Scientist: The target is a bacterial EthD domain-containing protein, possibly a single domain of it. The site lies mostly on its loops and a neighboring strand, and the binder is an 81-residue minibinder.

Target sequence: MIRVTILYPNEQGAWFDLGYYLDSHIPLALDRLGSAVKGVWVDHGIGAGSQGPRPPFFAMCHFLADSSEAYEKALDPHREELAQDIGNYTNVKPLIQFSEVRLSR

Starting binder: QPFGLEDLSPEEAQEQAAAIAAFLGENPEEIDAFIAEHADYLERQLAKQGKSLKDLRHFLKSMVEQGPELYVDDLVAMLFN

Predicted starting complex, target first:
């Protein structure tokens, strides 16, 4: 299984509307992606631990999927709609990483 | 509470940004009043950076939600750059 991680960097002058993200964007994304998403986690950044109180990322979203191909196929018809919604909750360009799950407990 | 935003030294700008961040952090409902009070100055200042009052409003709301003390340098750049 793979995880798709969407990261929102906490750059100078960046803003992020967590309320809209949780109440509107994530529900929209889950509705459009449907059964391709096997799990979802949304994290709000609270700091960098001993490196400081300012989190490097405002938020992260993790999707669990069977494969990158399955995820991308489900996403393809909805890319424009989901991309256009980004401006409603942030001025940041998200970073996206696909990862193989090697340990889960 | 009115804040003086014009004719500040760099040290004064830093102190004023910290005061504004603390005030808005404790009084987030005052964000729109703060913007309206200083609209002429803020529009001129933000236009130099290609930004609008709408951009500032988004930033201030995000700042107060996350911990305004962490964003004082960002605020200095937006208000006094």

How do the two meet?

Colleague: Every structure and binding outcome here is a computed prediction, not a measurement. The binder's helix 3 lies along the target's G13, W15, F16 and F58, while helix 4 meets the target's N10, Q12, G13, P53 and R54. Each design is compared with the reference, the best design so far, which is initially the starting binder.

Scientist: What does F59K do in the binder?

Colleague: Predicted binding is greatly reduced, with no reliable placement on the target. F59, in helix 3, rests against the target's G13. Glycine leaves its backbone exposed to a flat ring, and a flexible, charged lysine is probably a poor substitute.

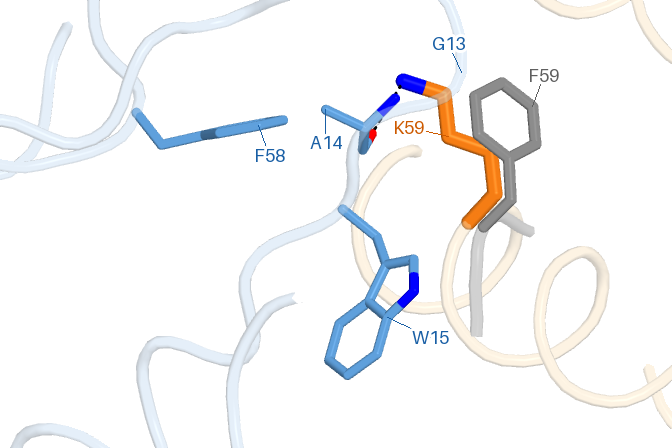
F59K near the target's G13, A14, W15 and F58, with the old side chain gray, the new one orange and target residues blue. In every panel, a dashed line is a polar contact in that particular model; only those that persist from model to model count as bonds in the text.

Scientist: And H58L+D74T?

Colleague: This design has sharply reduced predicted binding and no dependable pose. In the reference, H58 touches the target's W15. D74, in helix 4, contacts the target's Q12, hydrogen-bonds to the G13 backbone and forms a salt bridge with R54. Threonine cannot supply that charge, though either mutation could be responsible.

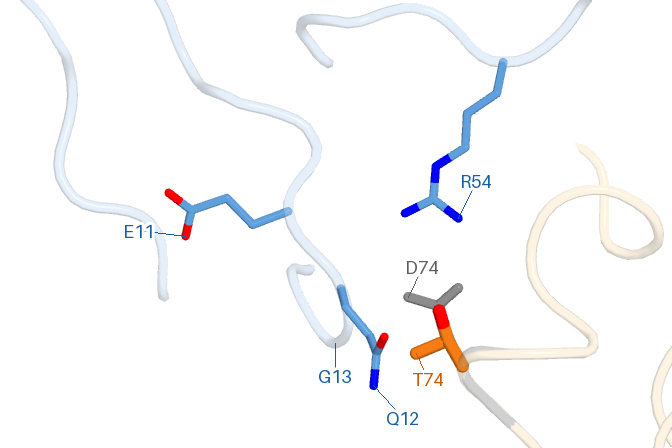
D74T, overlaid on the reference pose, with the target's Q12, G13 and R54.

Scientist: How does S62N+E65A+Y71H fare?

Colleague: Predicted binding is much reduced, and the binder's position becomes uncertain. S62 normally sits against the target's W15 and hydrogen-bonds to the F16 backbone. Y71 hydrogen-bonds to the target's N10 and leans on R54, while E65 only grazes the target. Asparagine may be too large and histidine too short, but their effects cannot be separated.

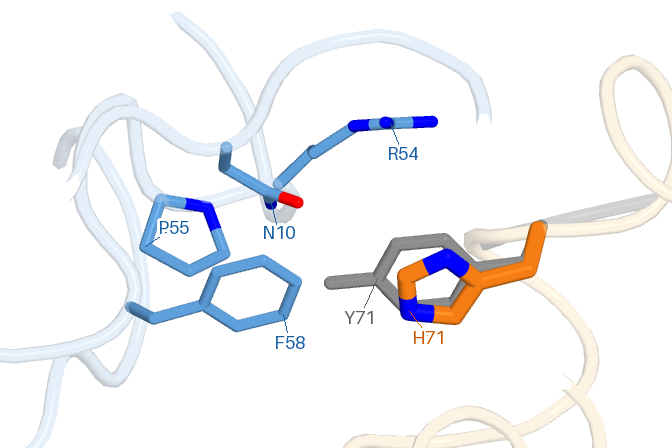
Y71H, overlaid on the reference pose, beside the target's N10, R54, P55 and F58.

Scientist: What about two alanines, Q66A+Y71A?

Colleague: They leave predicted binding heavily reduced, without a credible complex. Alanine removes most of the side chain that Q66 lays against the target's F58, along with the ring and hydroxyl of Y71. Lost surface and hydrogen bonding are plausible causes.

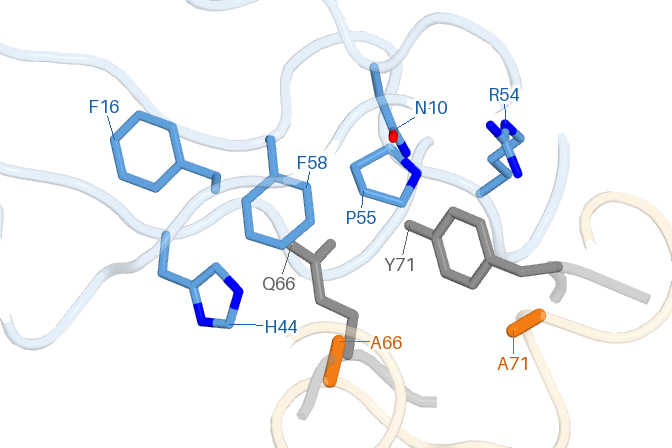
Q66A+Y71A among the target's N10, F16, H44, R54 and F58.

Scientist: What happens with Q66Y?

Colleague: Predicted binding is improved. Glutamine at this helix 3 position contacts just the target's F58. Tyrosine reaches F16 and H44 too, and hydrogen-bonds to the F58 backbone, while the binder's E65 now meets H44. A ring with a polar tip seems well suited to an aromatic patch with accessible backbone. This becomes the reference.

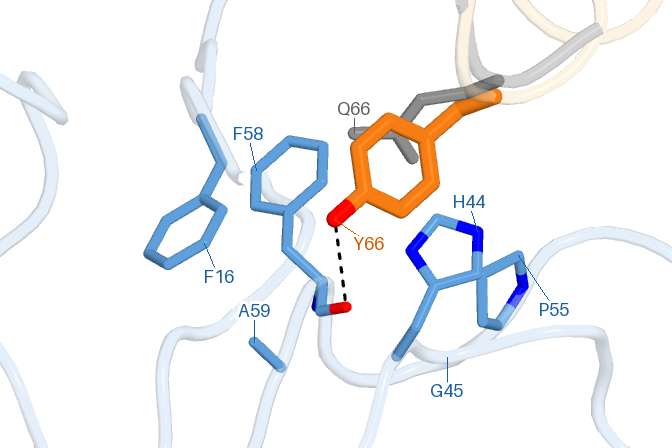
Q66Y with the target's F16, H44 and F58.

Scientist: And H58M on that background?

Colleague: It leaves predicted binding essentially unchanged. Methionine keeps histidine's contact with the target's W15 and adds one with D17, to no evident benefit. Histidine is apparently not essential here, but the reference retains it.

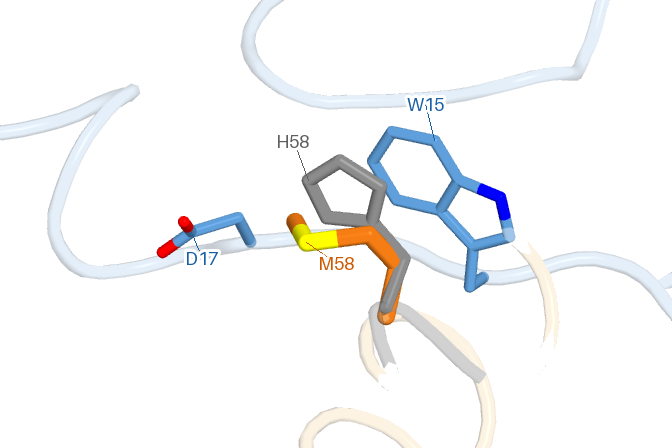
H58M beside the target's W15 and D17.

Scientist: What comes of H58R+E65N+D74K?

Colleague: Greatly reduced predicted binding, with no trustworthy pose. The mutations alter the binder residues touching the target's W15 and H44, and put a positive lysine where aspartate pairs with the target's positive R54. Repulsion is a reasonable suspect, although nothing here isolates it.

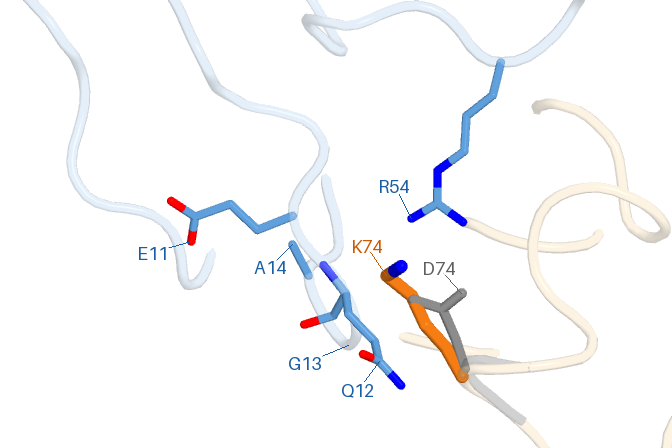
D74K, overlaid on the reference pose, near the target's Q12, G13 and R54.

Scientist: How about Y71R+D74Y+A77I, all in helix 4?

Colleague: Predicted binding is severely reduced, and the binder finds no convincing position. Arginine brings positive charge close to the target's R54, just as tyrosine removes that residue's acidic partner. Together they may undo the polar network around the target's N10, G13 and R54. A77 only skims the target's Q12, so isoleucine's role is unclear.

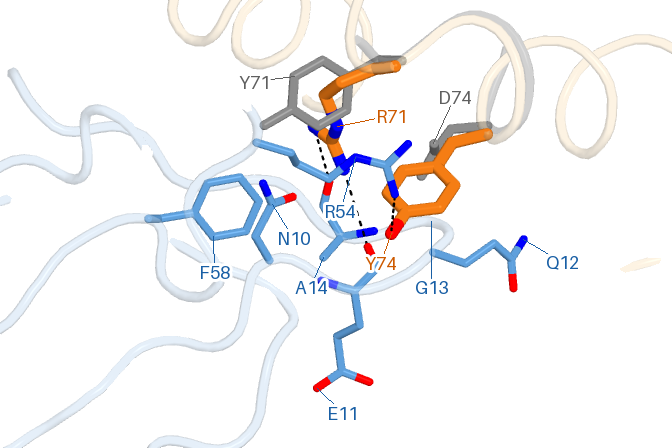
Y71R+D74Y with the target's N10, Q12, G13 and R54.

Scientist: What does E15R+E65D+L70D give?

Colleague: Improved predicted binding, though the contacts do not explain it. The binder's position 15, in helix 1, has no steady target contact before or after. D65 engages the target's H44 less than E65 does. D70 keeps leucine's contact with the target's P53 and its backbone hydrogen bond to R54. Negative charge near R54 might help, but no new salt bridge appears. All three mutations enter the reference.

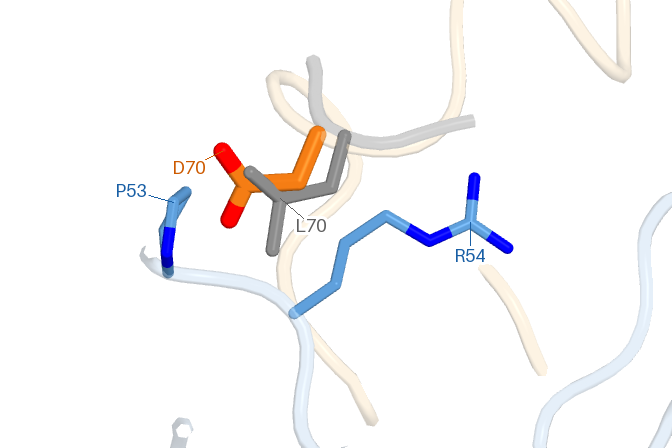
L70D next to the target's P53 and R54.

Scientist: What is the effect of D74N alone?

Colleague: Predicted binding is drastically reduced, and no reliable pose remains. Asparagine is nearly the same size as aspartate and can still hydrogen-bond, but it is neutral. That points to the salt bridge with the target's R54 as important, and fits the earlier designs carrying threonine, lysine or tyrosine here.

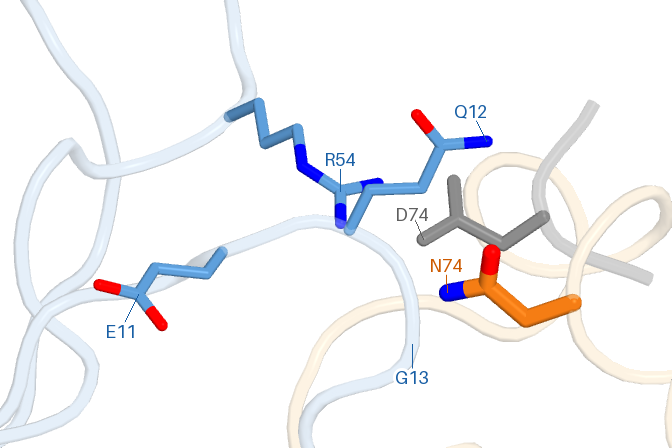
D74N with the target's Q12, G13 and R54.

Scientist: And S62E+D65P?

Colleague: With that pair, predicted binding is strongly reduced. E62 touches the target's F16 and D17 but lacks serine's backbone hydrogen bond and W15 contact, and its negative charge lies close to that of D17. P65 has no steady target contact and may distort helix 3.

The interface also shifts. The binder's K51 meets the target's G13, and its D55 and M63 meet W15. Those gains evidently do not compensate, as Y66 loses its hydrogen bond to the target's F58 and Y71 its packing against N10.

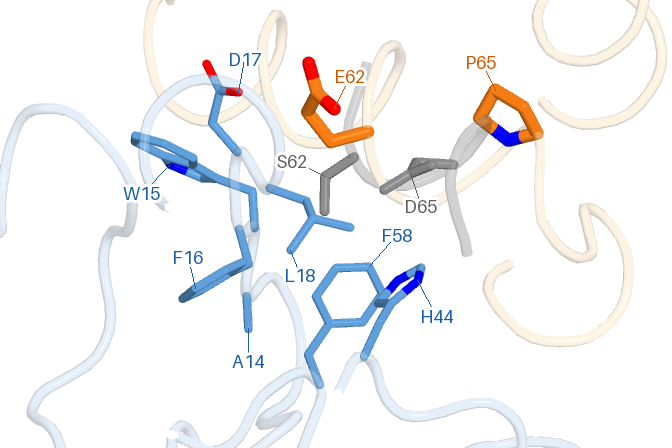
S62E+D65P near the target's W15, F16, D17, L18 and H44.

Scientist: Where does Y66N+D70Y+A77V lead?

Colleague: To much reduced predicted binding and an unresolved placement. Asparagine lacks the ring that Y66 sets against the target's H44 and F58. Tyrosine at 70 adds bulk and removes charge beside the target's P53 and R54, and valine enlarges a residue at the interface's edge. Any of these could contribute.

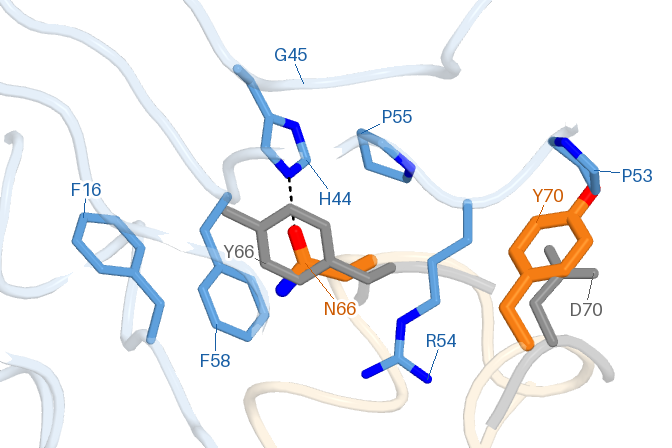
Y66N+D70Y with the target's H44, P53, R54 and F58.

Scientist: What about H58R+A77P?

Colleague: Predicted binding is improved here. R58 keeps the contact with the target's W15 and adds a hydrogen bond to the backbone of G87, in a target helix. P77, like alanine, only brushes the target's Q12. The binder's D74 now also nestles against G13, and its Y66 shows a hydrogen bond to the target's H44.

Arginine's long reach and hydrogen-bond donors offer a likely explanation, though proline may contribute. The result also suggests that H58R is not the main problem in H58R+E65N+D74K. Both mutations join the reference.

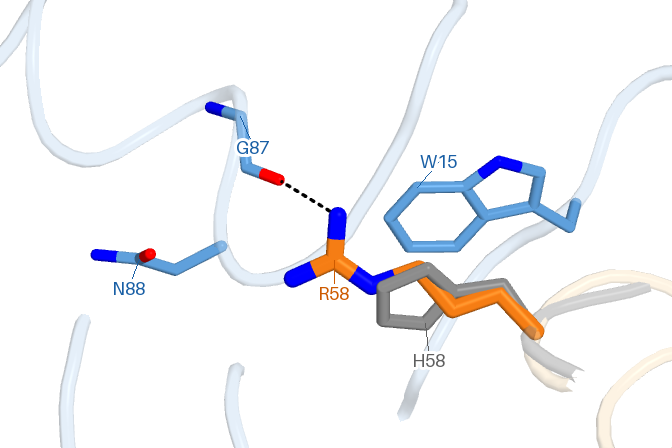
H58R with the target's W15, G87 and N88.

Scientist: How does R58Q+Y66W+D70N compare?

Colleague: Its predicted binding is greatly reduced. Q58 still touches the target's W15 but loses the bond to G87. W66 spreads further, reaching the target's F16, L18 and P55 and hydrogen-bonding to the G45 and F58 backbones, yet it loses the hydrogen bond to H44. N70 keeps its backbone bond and touches both P53 and R54, but carries no charge. The binder's D74 also loses its packing against G13. The cause is ambiguous, but a broader footprint clearly does not guarantee a better prediction.

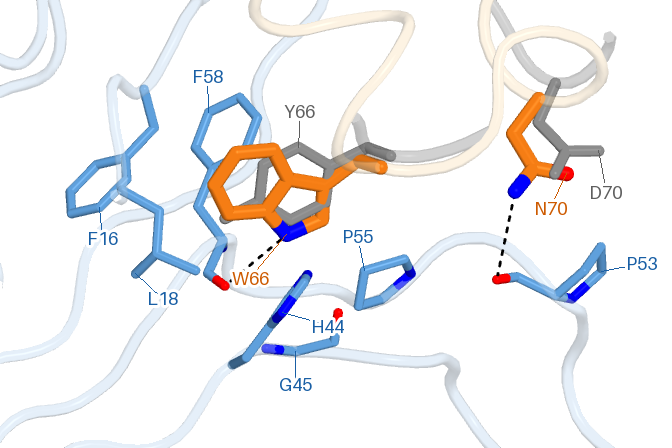
Y66W+D70N among the target's F16, L18, H44, G45, P53, P55 and F58.

Scientist: And two tryptophans, R58W+Y71W?

Colleague: Predicted binding is markedly reduced, with no well-defined complex. Tryptophan at 58 is unlikely to reproduce arginine's reach to the target's G87. At 71 it is bulkier than tyrosine and has no hydroxyl to offer the target's N10. Either could spoil the fit.

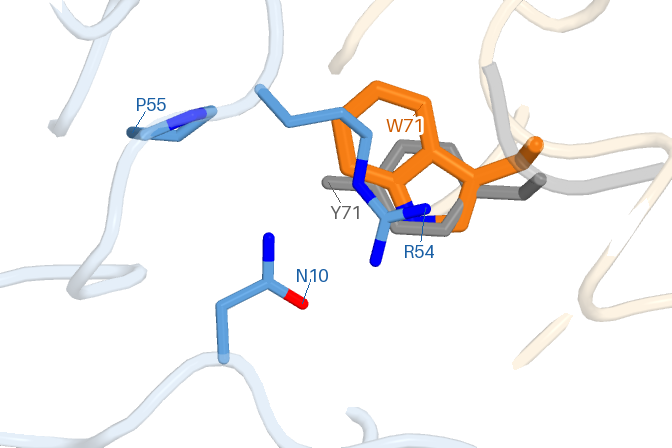
Y71W beside the target's N10, R54 and P55.

Scientist: What does F23Y+D65E+Y66Q do?

Colleague: It gives sharply reduced predicted binding. Position 23, in helix 1, stays without steady target contact, and position 65 remains marginal. Q66 keeps a hydrogen bond to the target's H44 and a contact with F58, but loses the packing against H44 and the bond to the F58 backbone. This reverses Q66Y, which makes it the likeliest cause.

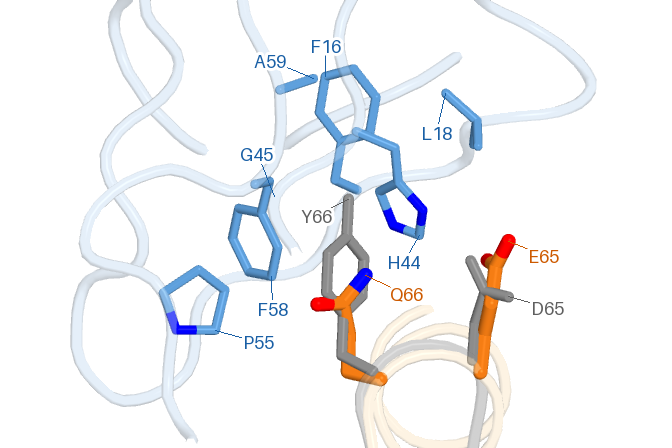
Y66Q+D65E with the target's F16, L18, H44 and F58.

Scientist: How does Q1M+Y66N turn out?

Colleague: Predicted binding is again much reduced. Neither residue at the binder's N-terminus holds a contact with the target. Like glutamine, N66 hydrogen-bonds to the target's H44 and touches F58, but gives up the packing against H44 and the F58 backbone bond. The binder's Y71 now touches F58, without rescuing the design. A small amide seems insufficient at 66.

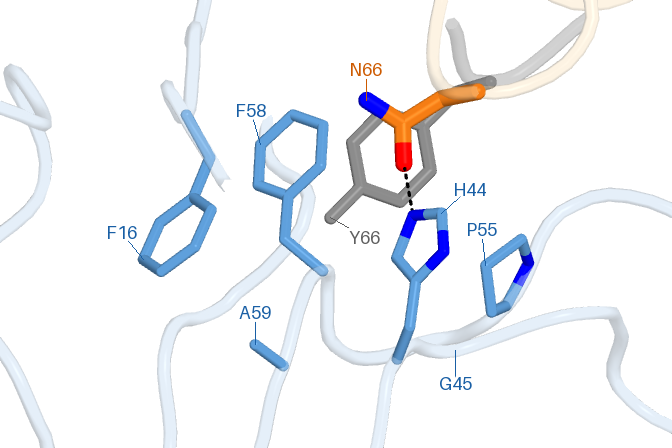
Y66N near the target's F16, H44 and F58.

Scientist: And Y66F+D73N?

Colleague: The result is a large reduction in predicted binding. F66 lies against the target's F16, H44 and F58, but without a hydroxyl it makes neither of tyrosine's hydrogen bonds. A new backbone bond from the binder's D65 to H44 does not make up for this. Position 73, in helix 4, only grazes the target's Q12 either way. The missing hydroxyl is the likelier explanation, though the lost charge at 73 could matter.

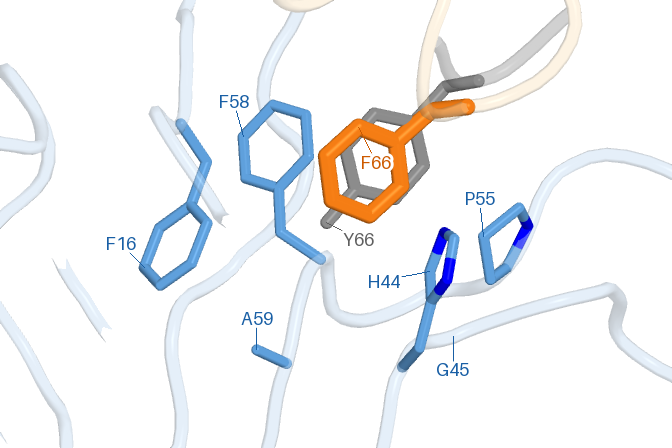
Y66F with the target's F16, H44 and F58.

Scientist: Which design is best overall?

Colleague: The one carrying E15R+H58R+E65D+Q66Y+L70D+A77P. Its predicted binding is greatly improved over the start, and its interface is modelled with confidence.

Final binder: QPFGLEDLSPEEAQRQAAAIAAFLGENPEEIDAFIAEHADYLERQLAKQGKSLKDLRRFLKSMVDYGPEDYVDDLVPMLFN

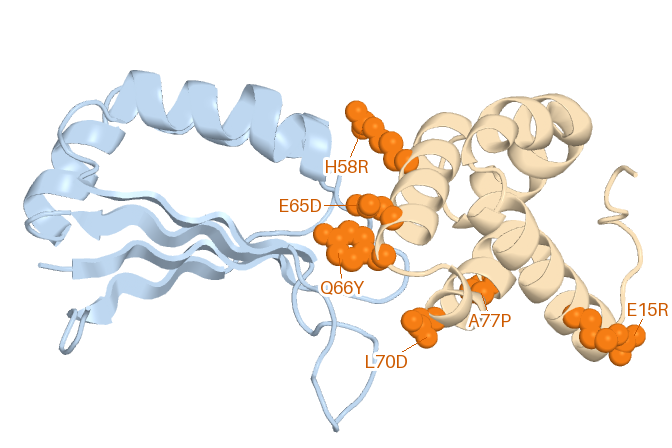
The final complex, with the target pale blue, the binder pale orange and side chains that differ from the start as orange spheres.

Scientist: So what does this target want from a binder?

Colleague: In helix 3, the predictions favor tyrosine at 66, with a ring for the target's H44 and F58 and a hydroxyl for hydrogen bonding. They favor phenylalanine at 59 over the target's G13, and a small, polar serine at 62 against W15 and the F16 backbone. Arginine at 58 touches the target's W15 and reaches the G87 backbone, though histidine and methionine are tolerated.

In helix 4, they favor aspartate at 74, bridging the target's G13 backbone and R54, and tyrosine at 71 for N10 and R54. Position 70 touches the target's P53 and bonds to R54 through its own backbone, so both leucine and aspartate fit, with aspartate in the best design.

Single mutations argue against lysine at 59 and against neutralizing D74. With less certainty, because the mutations come in combinations, the predictions also disfavor replacing Y66 or Y71 even with other aromatics, placing an acid at 62 beside the target's D17, or putting proline at 65 in helix 3.